The target is a STAS/SEC14 domain-containing protein from Halosimplex.

Target sequence: MPRQVAADTEKYTIEIDEDIDAIVHTWDEFAAGQEFRDGCNELLDVVRRNDKSKMIIDTSGIQAHDEADKEWLQEEWIPKEIEAGIEHSVTVTSDSVISEMEMEEFVDQTQDLPFTYVMAGDMGEAREWIDEQ

Starting minibinder sequence: QNSSSKRRKTLIAQPPKMEGGKRKYVPKVFVIDFDSKDAAVELHKALFQINSTFQDLDPNDPDDRKVREEILENLKKFRNQ

Computed backbone of the complex, before any changes:
Amino acid sequence: MPRQVAADTEKYTIEIDEDIDAIVHTWDEFAAGQEFRDGCNELLDVVRRNDKSKMIIDTSGIQAHDEADKEWLQEEWIPKEIEAGIEHSVTVTSDSVISEMEMEEFVDQTQDLPFTYVMAGDMGEAREWIDEQ
Amino acid sequence: QNSSSKRRKTLIAQPPKMEGGKRKYVPKVFVIDFDSKDAAVELHKALFQINSTFQDLDPNDPDDRKVREEILENLKKFRNQ
Repeated sequence: MPRQVAADTEKYTIEIDEDIDAIVHTWDEFAAGQEFRDGCNELLDVVRRNDKSKMIIDTSGIQAHDEADKEWLQEEWIPKEIEAGIEHSVTVTSDSVISEMEMEEFVDQTQDLPFTYVMAGDMGEAREWIDEQ
Repeated sequence: QNSSSKRRKTLIAQPPKMEGGKRKYVPKVFVIDFDSKDAAVELHKALFQINSTFQDLDPNDPDDRKVREEILENLKKFRNQ
């Protein structure tokens, strides 16, 4: 299998998946604070080192992030995601996801941009969408 | 250069705010200028906030369900612009 493990901690795994030409980050356990932020920044380092423009972040196995960490993502991490060269990003969630119909309609509104961000209800949906980009 | 400079859309998110010890969801307006180099960042921030709030809401709580419906309605408004 053309998957390479770039990071493997108790809290997350980062893989380089050559079948879909993407970096796949999976949260295996809930993390918060510096540990969470270090994991997010390591993802960007893996992206830069491997010249990938597509990624999947799987959060389906954990609860929602802390509010302070969500604010940090918006203010500090998300701008760096685009600077790192990501053009397509999918977050996988198990709860409270936007429906597939609403997601497809939303994607149509964002395809003019050099970066697209979507949500998926499972990894299969995420992989299919990423592989089509 | 900027033939599409008039392509601005608004997207409304519902971030949490504590008022009187109770969590409430207050509209926050993101103006997305599709001709700006910042458009992707601002849209990503807005979508992240929308999804984050959606994930925090309990679909079995009537007040939370109302907020979920407002989020979906705001997404429709964005699409229809």

Every structure and binding outcome described here is a computational prediction, not a measurement.

## Round 1: D56E

D56E leaves computed binding about the same. Asp56, on the binder's first helix, forms a salt bridge with target Lys70 while lying near the like-charged target Glu67. Glutamate keeps both the attraction and the repulsion, and the starting design remains the parent sequence.

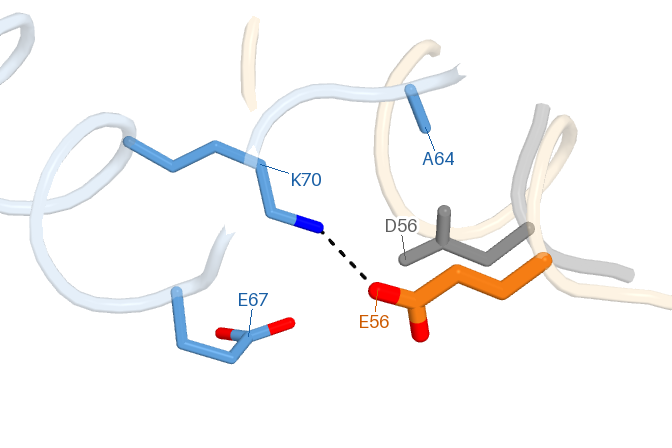
D56E near target Ala64, Glu67 and Lys70, with the old side chain in gray, the new one in orange and target residues in blue. Here and below, any dashes link polar atoms that lie close in one sampled model; the text counts only contacts that most of the models share.

## Round 2: R68Q

R68Q makes little difference to predicted binding. At this position on the binder's second helix, neither arginine nor glutamine holds a steady contact with the target. A few contacts shift elsewhere, but the change is not kept.

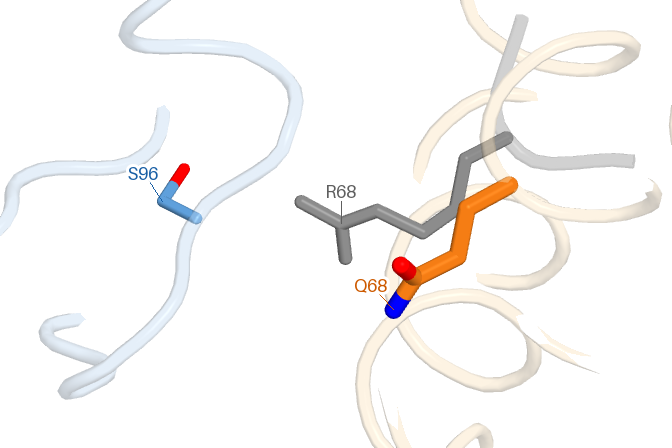
R68Q with target Ser96.

## Round 3: D56Q and L75Q

Together, D56Q and L75Q are predicted to destabilize the complex. Binder Gln56 hydrogen-bonds to target Glu67 but gives up the salt bridge with Lys70. On the second helix, Leu75 lay against target Phe106, whereas Gln75 meets Met101. Either loss could be responsible, and both changes are dropped.

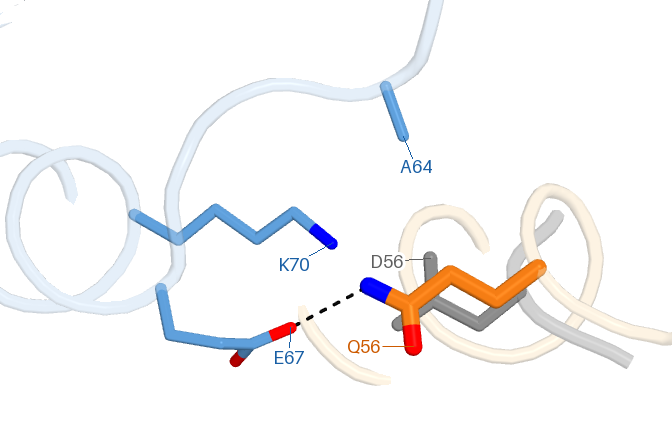
D56Q beside target Ala64, Glu67 and Lys70.

## Round 4: L11E and Q55E

With L11E and Q55E, computed binding goes down sharply. Leu11, on the binder's first strand, rested on target Phe106, and Gln55, on the first helix, touched target Thr93. The variant cannot be placed reliably on the target. Adding negative charge against an already acidic protein may be the cause, though the two changes cannot be judged separately. Neither is kept.

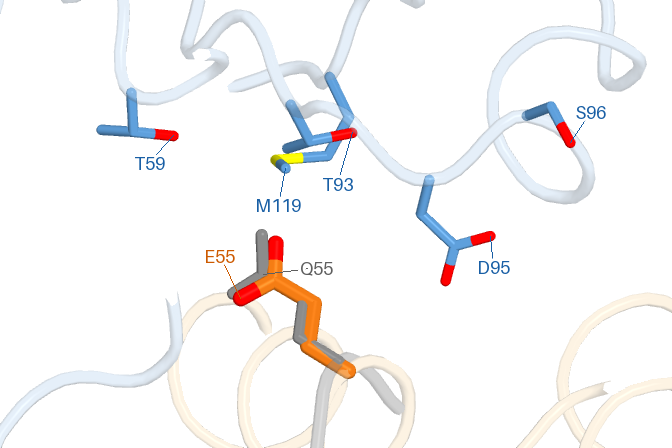
Q55E among target Thr59, Thr93, Asp95, Ser96 and Met119.

## Round 5: N51F and D63E

The pair N51F and D63E is predicted to boost binding. Asn51, on the binder's first helix, reached only target Met119. Phenylalanine spreads across target Ile98, Glu102 and the strand residues Tyr117, Val118 and Met119, a largely nonpolar patch that suits an aromatic ring.

Position 63, on the second helix, has no lasting target contact with either side chain. Phe51 is thus the likelier contributor, although this round does not isolate it. Both changes enter the parent sequence.

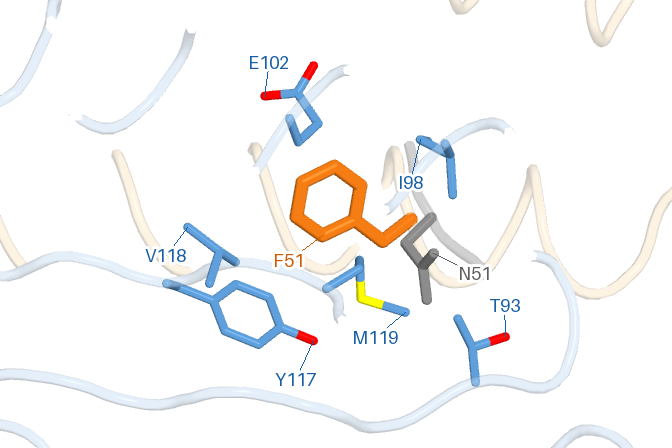
N51F with target Thr93, Ile98, Glu102, Tyr117, Val118 and Met119.

## Round 6: K76P

K76P is expected to hurt binding badly. Binder Lys76 leans on target Met101 in the parent sequence, while proline only grazes Gln109 and Leu113. Nearby, binder Arg79 loses its salt bridge with target Glu105 and its packing against Gln109. Proline cannot donate a backbone hydrogen bond, so it probably distorts the end of the second helix. The parent sequence keeps Lys76.

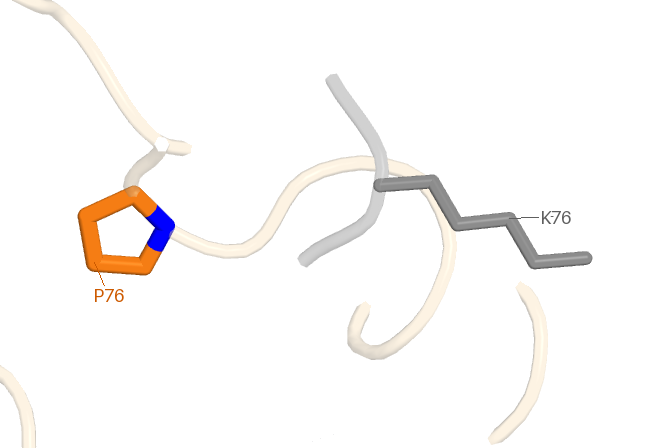
K76P, with the old binder laid onto the new pose and no target residue close enough to draw.

## Round 7: L47M

By the score, L47M is level with the parent sequence. Leu47, on the binder's first helix, sits against target Phe106 and Tyr117. Methionine preserves these contacts and also reaches Glu102. A flexible nonpolar side chain of similar size apparently does the same job, and leucine stays.

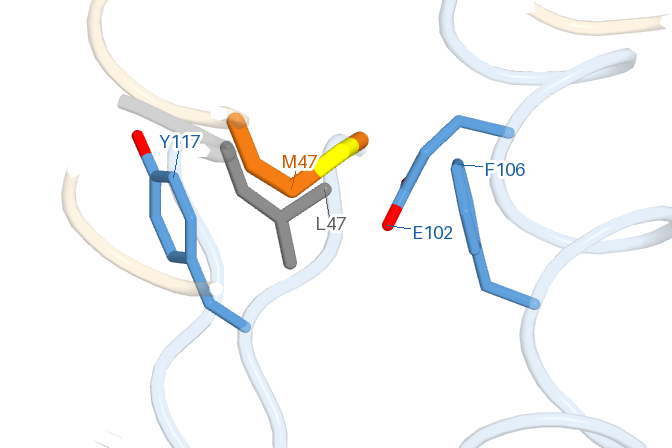
L47M against target Glu102, Phe106 and Tyr117.

## Round 8: F48L

Computed binding goes down with F48L. From the binder's first helix, Phe48 covers target Lys70, Leu73, Gln74 and Ile78, all helical, as well as Tyr117. Leucine retains only Leu73 and Ile78. Being nonpolar seems insufficient here, since the smaller side chain leaves part of the surface uncovered. Phe48 is retained.

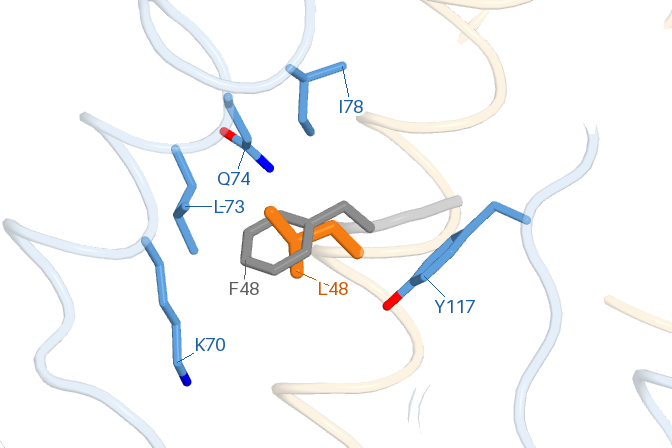
F48L with target Lys70, Leu73, Gln74, Ile78 and Tyr117.

## Round 9: S52E

S52E is predicted to stabilize the complex. Ser52, on the binder's first helix, already touches target Lys70. Glutamate keeps that contact and adds a salt bridge, a plausible source of the gain. Other contacts adjust too: binder Phe54 settles on target Glu102 and Phe106, and binder Asp56 is no longer close to target Glu67 in this model. Glu52 joins the parent sequence.

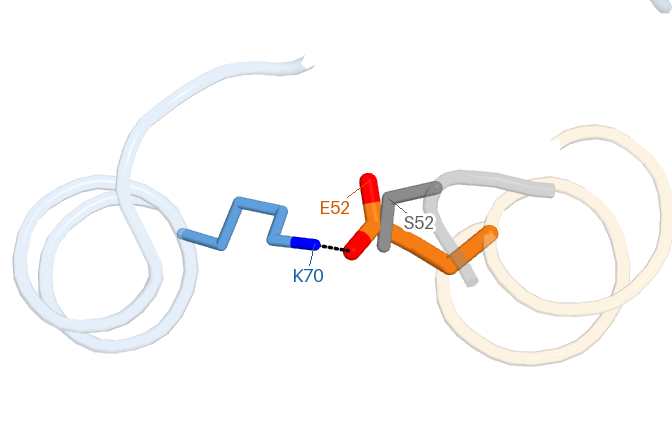
S52E next to target Lys70.

## Round 10: F51N

F51N is predicted to diminish binding greatly. Binder Phe51 now contacts target Phe106, Tyr117, Val118 and Met119. Asparagine keeps only Met119, and the binder shifts on the target. Because Glu63 is still present, this reversal isolates position 51 and supports the ring as the main source of the gain in round 5. Phe51 stays.

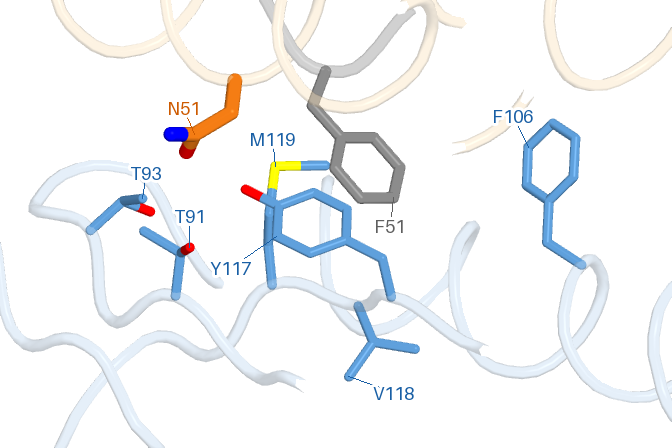
F51N among target Thr91, Thr93, Phe106, Tyr117, Val118 and Met119.

## Round 11: L47N

L47N is far inferior by the score. Binder Leu47 rests on target Tyr117 in the parent sequence, and with asparagine the prediction finds no dependable binding arrangement. Since methionine was tolerated, the likely problem is a polar amide in a place that needs nonpolar packing. The change is discarded.

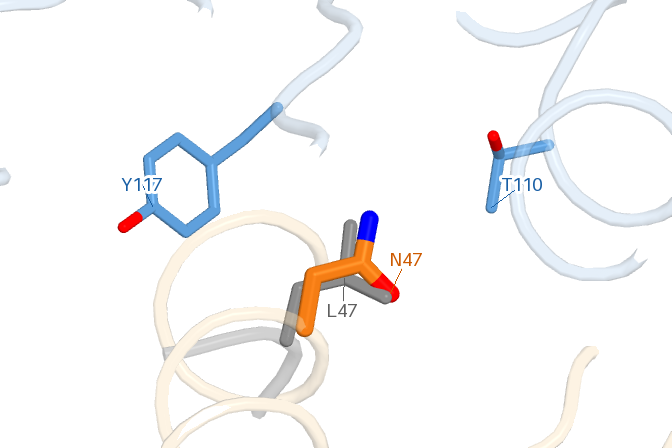
L47N near target Thr110 and Tyr117.

## Round 12: P15E, H44W, L75Q and F78Y

Computed binding goes up with P15E, H44W, L75Q and F78Y combined. His44, on the binder's first helix, packed against target Ile78, Phe115 and Tyr117 and hydrogen-bonded to Glu81. Tryptophan gives up that bond but keeps the packing and extends it to Trp77, Glu81, Ile82, Ile86 and Ser89. Its larger ring system appears to fill this mostly hydrophobic pocket better.

On the second helix, Gln75 maintains leucine's contacts with target Phe106 and Gln109 and adds a hydrogen bond to the backbone of Glu105. L75Q was also part of the setback in round 3, but with a different partner change and different contacts. Binder Tyr78 loses the contact phenylalanine made with target Leu113, and position 15, on the first strand, has no steady target contact before or after.

Trp44 and Gln75 offer the clearest explanations, but no single change can be credited. All four pass into the parent sequence.

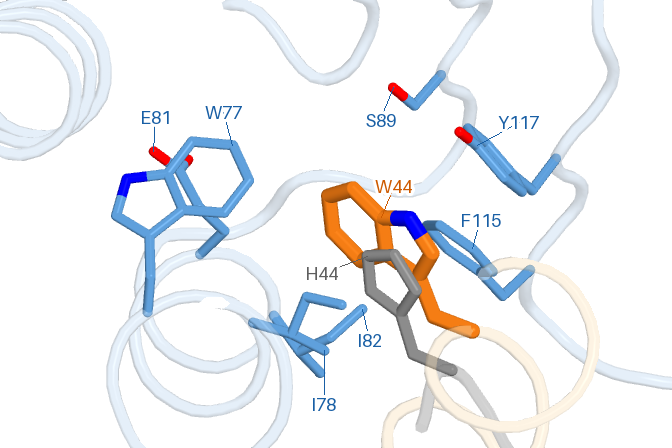
H44W with target Trp77, Ile78, Glu81, Ile82, Ser89, Phe115 and Tyr117.

## Round 13: L43W

L43W is predicted to destabilize the complex severely. Leu43, on the binder's first helix, fits against target Thr110, Leu113 and Phe115. With tryptophan, no trustworthy model of the complex emerges. Unlike neighboring position 44, this site probably lacks room for so large a ring, and Leu43 remains.

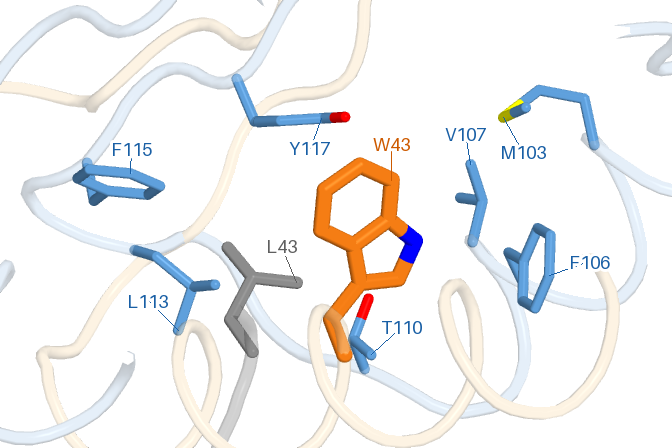
L43W among target Met103, Phe106, Val107, Thr110, Leu113, Phe115 and Tyr117.

## Round 14: F48Y and E52G

F48Y with E52G is expected to hurt binding greatly. Binder Phe48 covered target Lys70, Leu73, Gln74 and Ile78, and Glu52 paired with Lys70, but the variant's placement is too uncertain to assign contacts. Tyrosine may bury a hydroxyl without a partner, while glycine removes the salt-bridging side chain and tends to weaken helices. Their shares of the loss are unknown, and neither is adopted.

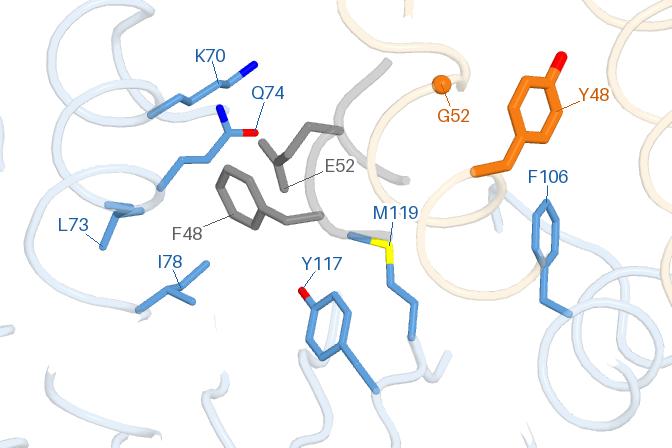
F48Y and E52G, with the variant laid onto the earlier design's pose, near target Lys70, Leu73, Gln74, Ile78, Phe106, Tyr117 and Met119.

## Round 15: V41I and F51N

Predicted binding falls steeply with V41I and F51N. Ile41, on the binder's first helix, touches target Pro79 and Ile82 just as valine did. Binder Asn51 again holds only target Met119, surrendering the ring's contacts with Ile98, Met103, Phe106, Tyr117 and Val118. Binder Arg68 also loses its bonds to target Val97 and Glu102. Given round 10, F51N probably accounts for the decline, and the parent sequence stands.

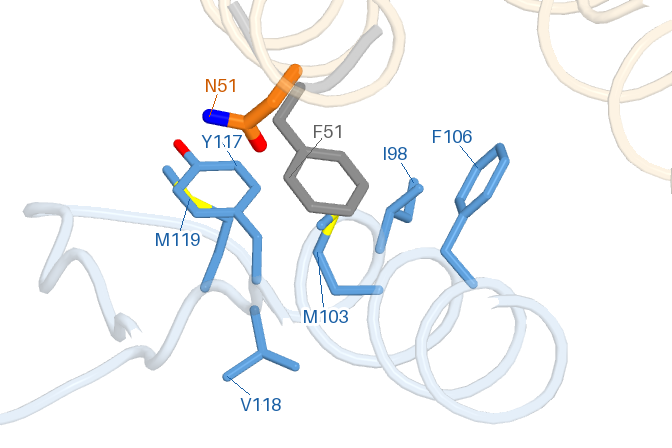
F51N with target Ile98, Met103, Phe106, Tyr117, Val118 and Met119.

## Round 16: K45S, Q49L, Q75L and R79K

The combination of K45S, Q49L, Q75L and R79K is inferior by the score. On the binder's first helix, Ser45 makes a backbone hydrogen bond with target Gln74 but loses lysine's salt bridge to Glu75. Position 49 only brushes Gln74 either way.

Binder Leu75 keeps target Phe106 but lets go of Glu105 and Gln109. In the following loop, Lys79 trades arginine's salt bridge with target Glu105 for hydrogen bonds to the backbone of Met101 and Glu102 and packing on Phe106 and Gln109. The lost salt bridges may outweigh these gains, but the changes are not tested singly. None is kept.

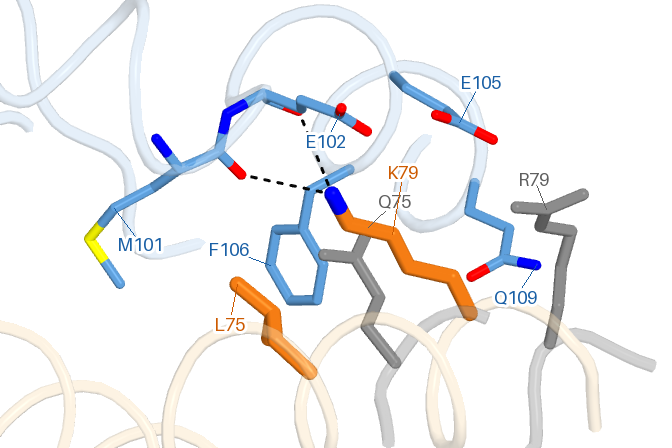
Q75L and R79K near target Met101, Glu102, Glu105, Phe106 and Gln109.

## What the predictions favor

The best design is the one from round 12, carrying P15E, H44W, N51F, S52E, D63E, L75Q and F78Y. It is far superior to the starting design by the score, and its interface is predicted with confidence.

Final sequence: QNSSSKRRKTLIAQEPKMEGGKRKYVPKVFVIDFDSKDAAVELWKALFQIFETFQDLDPNDPEDRKVREEILENQKKYRNQ

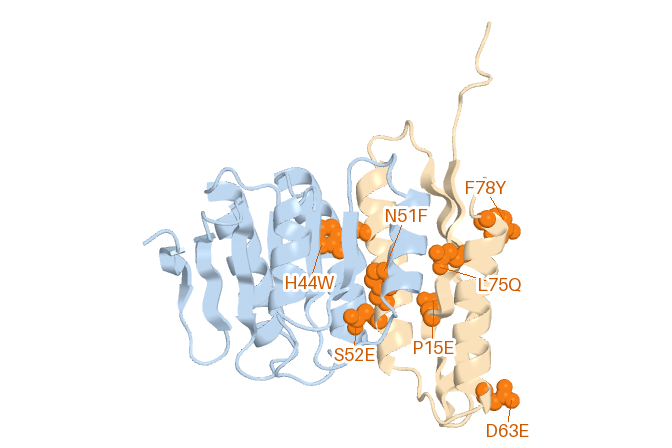
The final complex, with the target in pale blue, the binder in pale orange and side chains that differ from the start as orange spheres.

The predictions favor a hydrophobic face on the binder's first helix, with each side chain sized to its site. Phe51, over target Ile98, Met103, Phe106 and the Tyr117 to Met119 strand, has the strongest support. Phenylalanine also suits position 48, against target Leu73 and Ile78. Positions 43 and 47 favor medium nonpolar side chains: leucine at 43, and leucine or methionine at 47. Tryptophan at 44 fits the pocket around target Ile78, Ile82 and Phe115, though it is tested only alongside other changes.

Around this core, the models favor complementary charges, most clearly binder Glu52 facing target Lys70, with aspartate or glutamate at 56 nearby. Binder Lys45, Arg68 and Arg79 pair with target Glu75, Glu102 and Glu105, and binder Gln75 bonds to the target backbone, but their individual value is less certain.

The predictions argue against asparagine at binder position 47 or 51, leucine at 48, tryptophan at 43 and proline at 76. They also disfavor glutamates at 11 and 55 together, and Tyr48 combined with Gly52.